# Shaping a nanobody against SecB

The target is the protein-export chaperone SecB from Lactiplantibacillus plantarum, possibly a single domain of it. The binder is a nanobody of 115 residues.

Target sequence: MEHTNGPVIKFQGYRIKKIKYNLYTPDDFNTKISDEGTEKLSFSISLSDDHKVGQVEMKTGFSNESNFQIGEVSVIGQFNINPSVTEREQIKMYLSQNGAAMLYPYVRVITSMITALDKGNVSILKTVNFTEFSE

Starting nanobody: QVQLQESGGGLVQAGGSLRLSCAVSGITSPAEAMYWYRQAPGKQRELVAIIFIDGVSSYADSAKGRFTISRDNTKNTVYLQMDNLKPEDTAVYYCNAYHNGSNYWGQGTQVTVSS

Co-folded model of the target and the binder:
Amino acid sequence: MEHTNGPVIKFQGYRIKKIKYNLYTPDDFNTKISDEGTEKLSFSISLSDDHKVGQVEMKTGFSNESNFQIGEVSVIGQFNINPSVTEREQIKMYLSQNGAAMLYPYVRVITSMITALDKGNVSILKTVNFTEFSE
Amino acid sequence: QVQLQESGGGLVQAGGSLRLSCAVSGITSPAEAMYWYRQAPGKQRELVAIIFIDGVSSYADSAKGRFTISRDNTKNTVYLQMDNLKPEDTAVYYCNAYHNGSNYWGQGTQVTVSS
């Protein structure tokens, strides 16, 4: 059911709850992926007692096969609830639908950034004494 | 006008399989997320599975290991492959698409699993 008074939920932002990123030997990596895979994407919903604020916690695993690394990330999105919507089950449905859809792009970018940090080219600037620099 | 049409429901014996389809018309780009919900008589509608535009999916506990959600973005269609069906899977199954800030619902397709 759509409301004429604007969206049921409004995204306020996200917080990273957890990042885990581990290096394995090639043999251990292959065994772990074959036996367990990575953590499947899941999410959960919570709602404040006054029904003014909702949260979506999204958790997923990922792997970097070229680097034998396995990671996990958990991200919490916070949403303001339209005060015209009072039915708890309807609010939870919007959080699981719209909330999850709004939060997912950030989770995708965060996992991509984590894997991009590893094994890239690294330029390490030399230590510079700025009191002696005369350029 | 955005419209969703489910198909593929029907009567099946326990242990059997069904494949649901939901075609979305009236959109010019793929939906950001697509969903399957179900509602058994006298019960609340519950999420079964979600699939995002890039193909990443998530499942309710009751569906894990037995159901597979997939999508074809060129056809704007979402599928639900349901295997090892149980009588408790009997429900009306609804497709939902989240697109450009709005959710759109199909009319539902009945799945009945007999023992």

The site is largely helical, taking in target E89, M93, Y94, S96, Q97, N98, A100 to M102, Y104 and R108. Strand residues S42, F43 and M58 and loop residue L41 complete it. Numbering runs sequentially along each chain and follows no antibody scheme.

The structures and effects below come from computation, and although plausible, they have not been checked by experiment. Each trial alters the running best, initially the starting nanobody, and is compared with it.

## Trial 1: D54→E

Replacing D54 in the binder's CDR2 with glutamate is predicted to be very harmful. The aspartate rests against target Y104 and R108, hydrogen-bonding to the first and forming a salt bridge with the second. With glutamate, no reliable complex emerges. The charge is unchanged, so the extra methylene probably carries the carboxylate out of position.

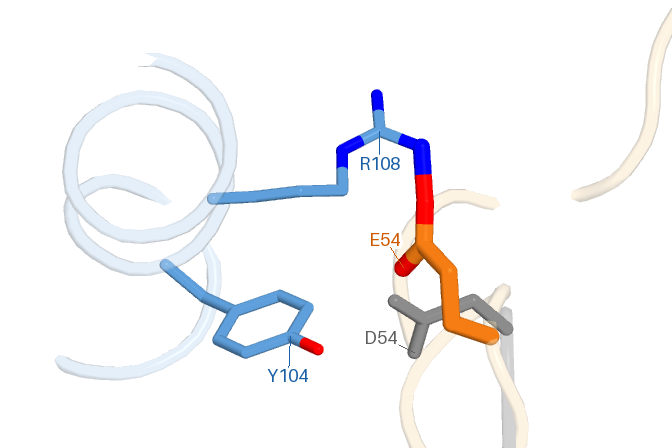
D54→E near target Y104 and R108, with the old side chain gray, the new one orange and target residues blue. Dashes in these pictures mark polar contacts in a single prediction; the text follows the consensus of the predictions, so the two can differ.

## Trial 2: Y35→T

With Y35→T in CDR1, predicted binding is stronger. The tyrosine lies against target Q97 and hydrogen-bonds to its backbone, whereas threonine only grazes it. Elsewhere, binder Y37 gains hydrogen bonds to target S96 and the M93 backbone, and binder S58 meets target F43, though binder N103 stops packing against Q97. Removing the bulky ring may let the surrounding surface settle more closely. This variant becomes the running best.

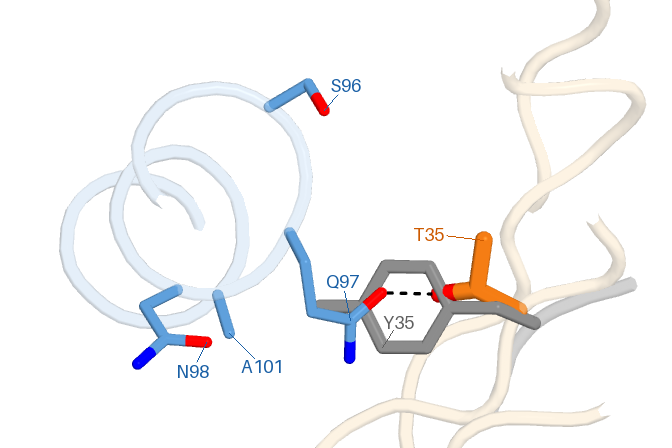
Y35→T beside target S96, Q97, N98 and A101.

## Trial 3: D54→E with T35 in place

The CDR2 replacement D54→E, now made on the new running best, comes out far behind in the prediction. Aspartate's bonds to target Y104 and R108 again give way to an uncertain binding arrangement. Seeing this in two backgrounds strengthens the inference that side-chain length matters here.

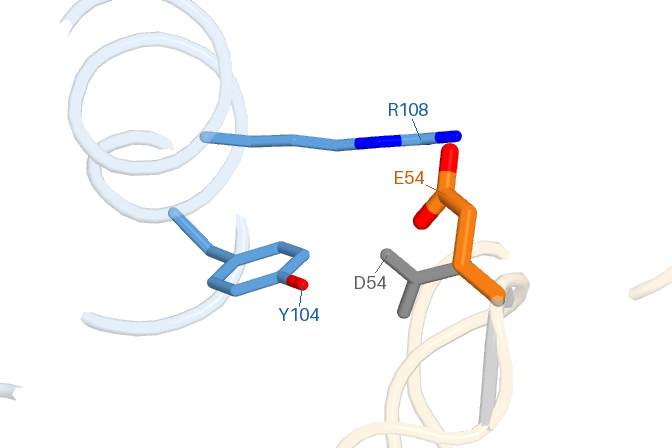
D54→E overlaid on the earlier pose, near target Y104 and R108.

## Trial 4: Y98→H

Y98→H in CDR3 gives a much poorer predicted binder. The tyrosine lies against target N98 and A101, while the histidine variant cannot be placed with confidence. A smaller, more polar ring may cover this stretch of helix less well.

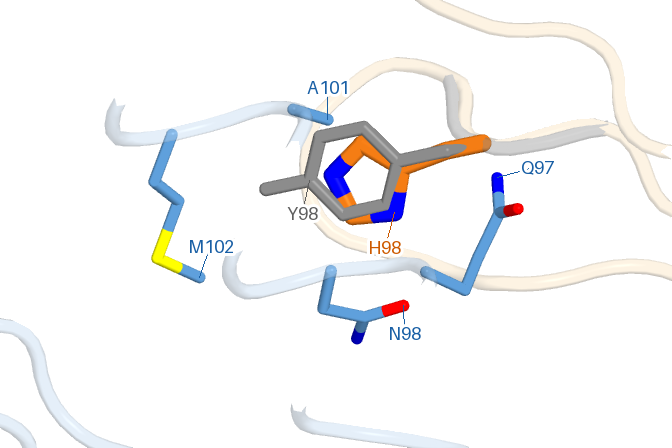
Y98→H on the earlier pose, with target Q97, N98, A101 and M102.

## Trial 5: F52→L and N103→Y

Together, F52→L in CDR2 and N103→Y in CDR3 are predicted to impair binding severely. In the running best, binder F52 nestles against target A100, A101 and Y104, and binder N103 hydrogen-bonds to target N98. The variant trades away both an aromatic ring and a compact amide, and its placement is unresolved. Either replacement could be responsible.

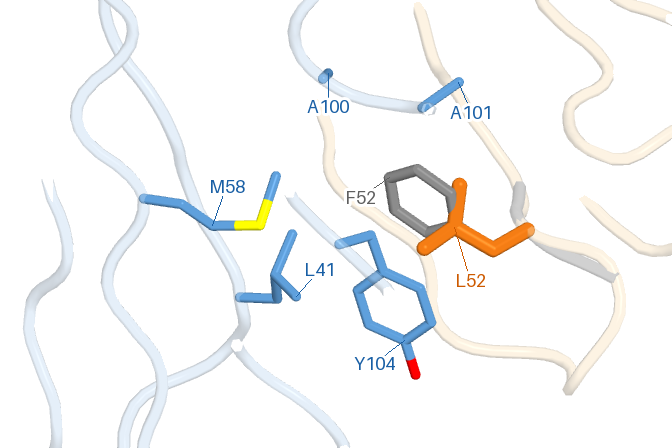
F52→L superimposed on the earlier pose, among target L41, A100, A101 and Y104.

## Trial 6: T35→K

Predicted binding is far weaker with T35→K in CDR1. Threonine only brushes target Q97, so there is little direct contact to lose, yet lysine leaves no dependable pose. A long, charged side chain may be hard to accommodate here, consistent with small threonine outdoing tyrosine.

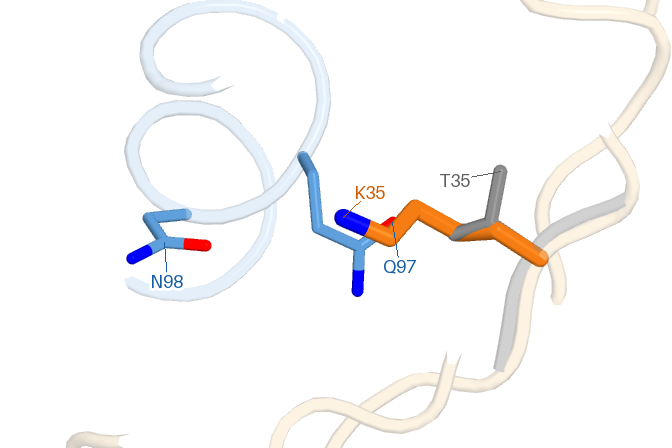
T35→K on the earlier pose, beside target Q97 and N98.

## Trial 7: F52→W and N103→H

The pair F52→W in CDR2 and N103→H in CDR3 falls far behind in the prediction, with no convincing complex. Tryptophan could crowd the spot phenylalanine occupies at target A100, A101 and Y104. Histidine could disturb the hydrogen bond to target N98. This trial cannot separate the two.

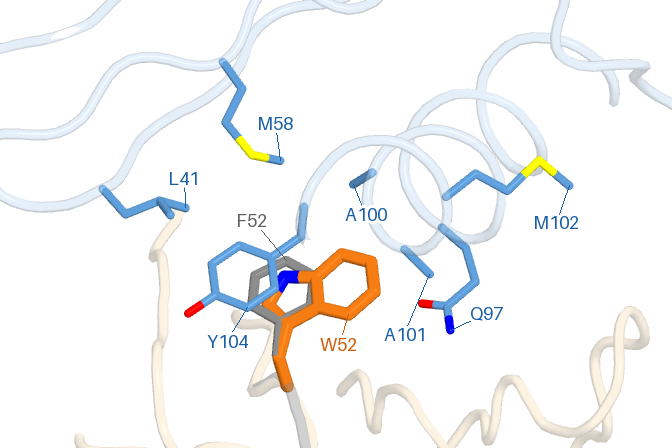
F52→W overlaid on the earlier pose, with target L41, M58, A100, A101 and Y104.

## Trial 8: S57→Y and N103→Q

Combining S57→Y in CDR2 with N103→Q in CDR3 is predicted to be strongly harmful. The serine makes only glancing contact with target L41, and the asparagine bonds to target N98. The variant's position is uncertain. Glutamine keeps the amide but extends its reach, which might spoil that bond, although the large new tyrosine could equally be at fault.

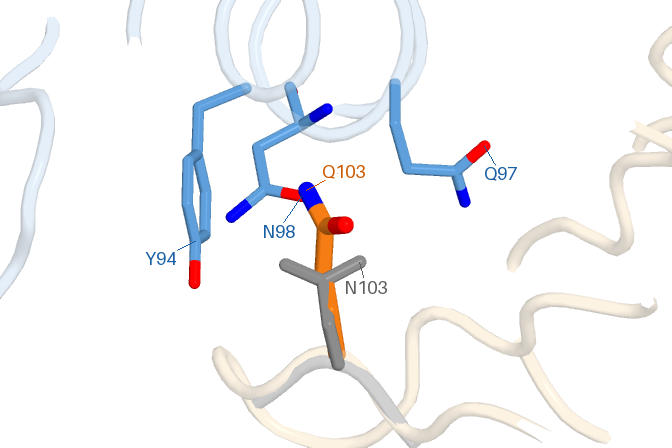
N103→Q on the earlier pose, near target Y94, Q97 and N98.

## Trial 9: N103→H

On its own, N103→H in CDR3 yields a far poorer predicted binder, without a trustworthy pose. Histidine can form hydrogen bonds, but its ring may not reproduce the geometry of asparagine's bond to target N98. This replacement could account for trial 7 by itself, leaving tryptophan's effect unknown.

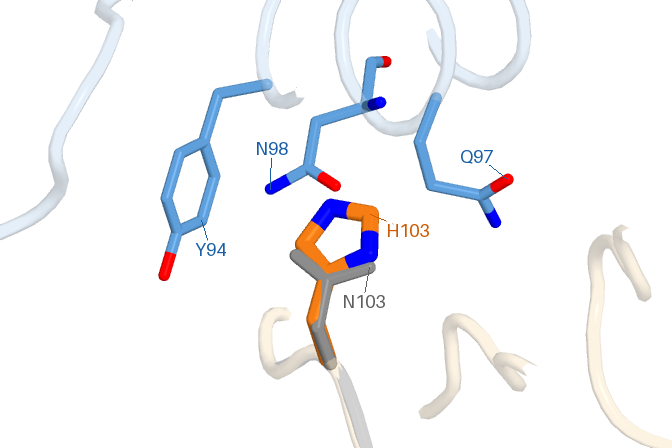
N103→H superimposed on the earlier pose, beside target Y94, Q97 and N98.

## Trial 10: F52→Y

F52→Y in CDR2 is predicted to impair binding greatly. Phenylalanine sits against target A100, A101 and Y104, and adding just a hydroxyl leaves the complex ill-defined. The likely reason is that this mostly nonpolar patch offers neither room nor a partner for the polar group.

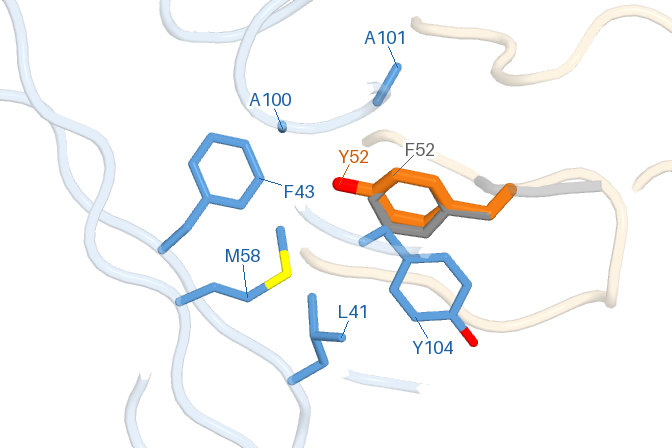
F52→Y on the earlier pose, among target L41, F43, M58, A100, A101 and Y104.

## Trial 11: F52→S

With F52→S at the same CDR2 position, predicted binding is much weaker and no clear pose is found. Serine is too small to cover target A100, A101 and Y104 as the ring does. Taken with tyrosine, this suggests a need for nonpolar bulk of a particular size.

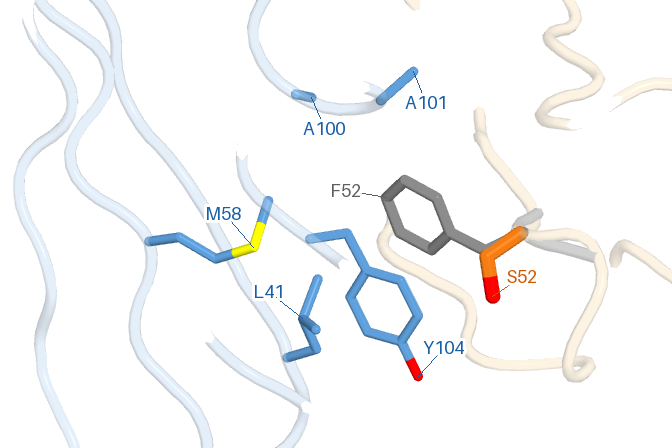
F52→S overlaid on the earlier pose, near target L41, A100, A101 and Y104.

## Trial 12: S57→A

S57→A in CDR2 is predicted to be helpful. Serine and alanine alike only skim target L41, and binder Y37 loses its hydrogen bonds to target S96 and the M93 backbone. The contacts therefore do not explain the gain. A57 joins T35 in the running best.

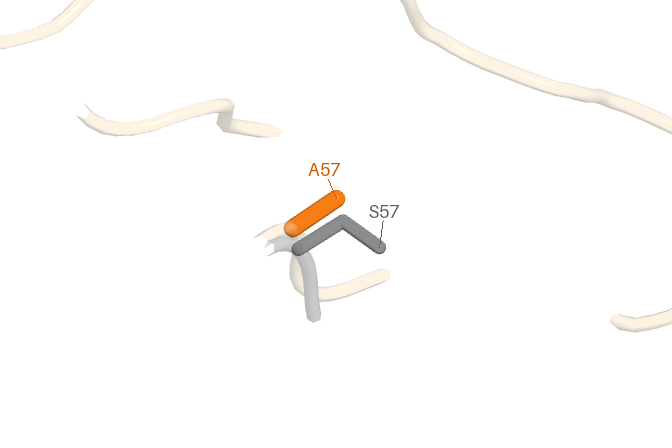
S57→A, with no target residue close enough to be drawn.

## Trial 13: A33→N and Y98→F

A33→N in CDR1 with Y98→F in CDR3 makes a much poorer predicted binder. The alanine lightly touches target A101, and the tyrosine rests on target N98 and A101. The variant has no well-defined placement. Asparagine may crowd the helix, or the tyrosine hydroxyl may matter, but neither idea is tested alone.

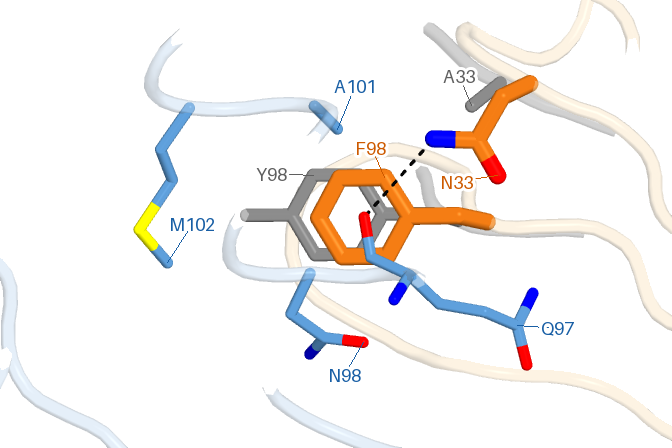
Y98→F and A33→N, with target Q97, N98, A101 and M102.

## Trial 14: F52→V and Y98→F

The prediction puts F52→V in CDR2 plus Y98→F in CDR3 far behind, with no credible pose. Both original rings contact target A101, with F52 also reaching target A100 and Y104, and Y98 reaching target N98. Valine probably underfills the first spot. However, Y98→F is shared with trial 13 and could explain both results.

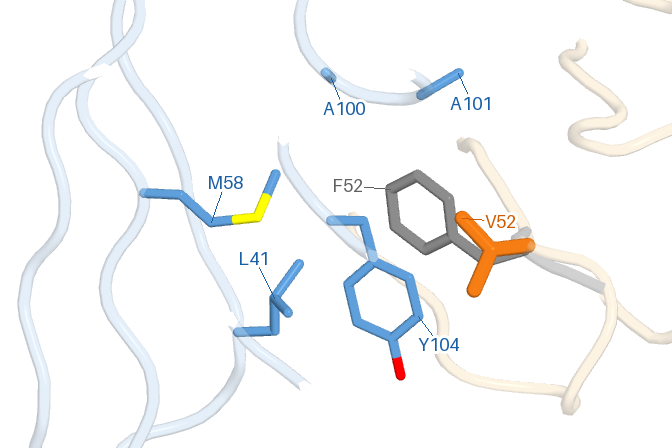
F52→V on the earlier pose, among target L41, A100, A101 and Y104.

## Trial 15: V56→S and S58→V

The CDR2 pair V56→S and S58→V is predicted to be harmless, leaving binding about the same. At binder position 56, serine gives up valine's contact with target L41 but stays against target Y104 and hydrogen-bonds to it. At position 58, valine loses serine's hydrogen bond to the L41 backbone, keeps contact with target L41 and F43, and adds S42. Binder F52 also reaches L41. Gains and losses may cancel, and the running best is unchanged.

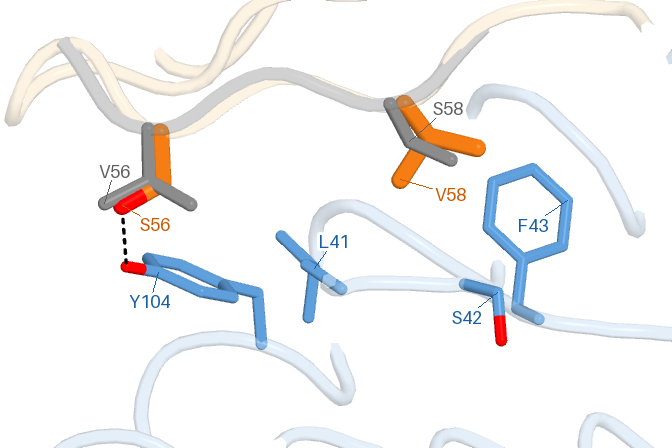
S58→V and V56→S beside target L41, S42, F43 and Y104.

## Trial 16: F52→W and N103→S

F52→W in CDR2 with N103→S in CDR3 is predicted to weaken binding sharply. In the running best, binder N103 now hydrogen-bonds to both target Q97 and N98, while F52 covers target A100, A101 and Y104. The variant cannot be positioned reliably. Serine may be too short or tryptophan too large, and their effects remain entangled.

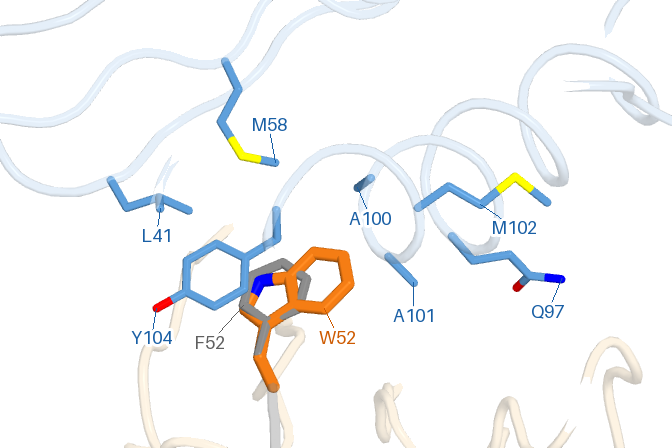
F52→W superimposed on the earlier pose, with target L41, Q97, A100, A101 and Y104.

## Trial 17: S58→A and N96→S

S58→A in CDR2 with N96→S in CDR3 is predicted to improve binding greatly. Alanine drops serine's hydrogen bond to the target L41 backbone but still lies against target L41 and F43. The binder's new S96 hydrogen-bonds to target Q97, which asparagine only grazed.

Other contacts shift too. Binder T35 gains a hydrogen bond to Q97, binder I50 comes against it, and binder F52 reaches L41. Meanwhile, binder Y37 lets go of Q97 and binder N103 loses its bond to it. Smaller side chains may let Q97 seat better, but neither replacement can be credited alone. Both are carried forward.

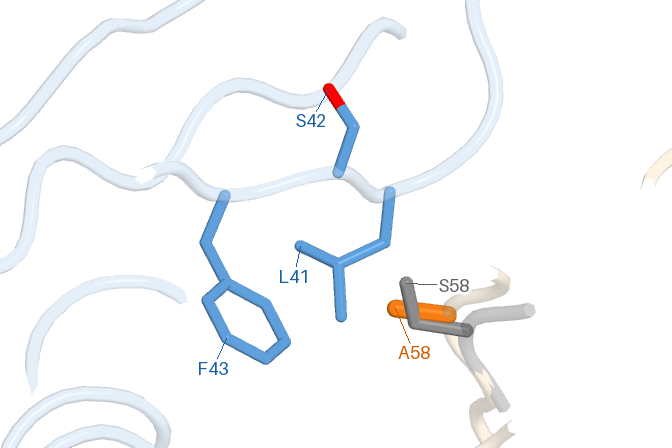
S58→A near target L41, S42 and F43.

## The final design

The best design overall carries Y35→T, S57→A, S58→A and N96→S. It is a far better predicted binder than the start, and its interface is modelled with confidence.

Final sequence: QVQLQESGGGLVQAGGSLRLSCAVSGITSPAEAMTWYRQAPGKQRELVAIIFIDGVAAYADSAKGRFTISRDNTKNTVYLQMDNLKPEDTAVYYCSAYHNGSNYWGQGTQVTVSS

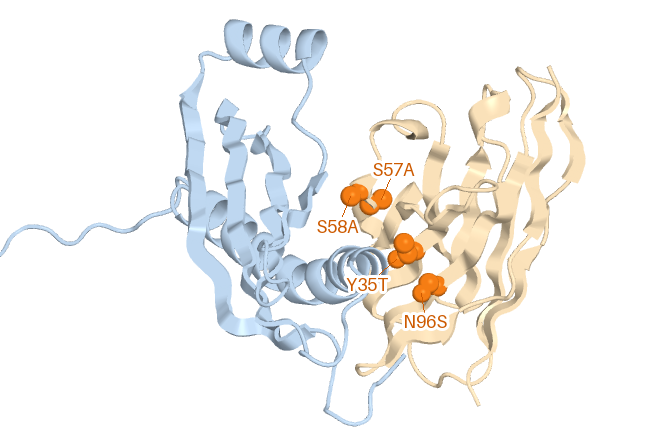
The final complex, with the target pale blue, the binder pale orange and side chains that differ from the start as orange spheres.

## What this target wants

The predictions favor phenylalanine at binder position 52, against target L41, A100, A101 and Y104, and a short acid at 54, paired with target Y104 and R108. In CDR3, they favor tyrosine at 98 over target Q97, N98 and A101, and asparagine at 103 bonded to target N98.

Around target Q97, the favored design offers small hydroxyl side chains, T35 and S96. It has alanine at 57 and 58, and the hydrogen bond from 58 to the target backbone appears dispensable. Binder I50 against target F43, V56 against L41 and Y104, Y37 and W105 against M93, and Q44 against E89 complete the interface, though of these only V56 is varied.

The predictions argue against lengthening D54, putting lysine at 35, tyrosine or serine at 52, or histidine at 98 or 103. Replacements that fare poorly only in pairs deserve caution, but their individual effects remain unknown.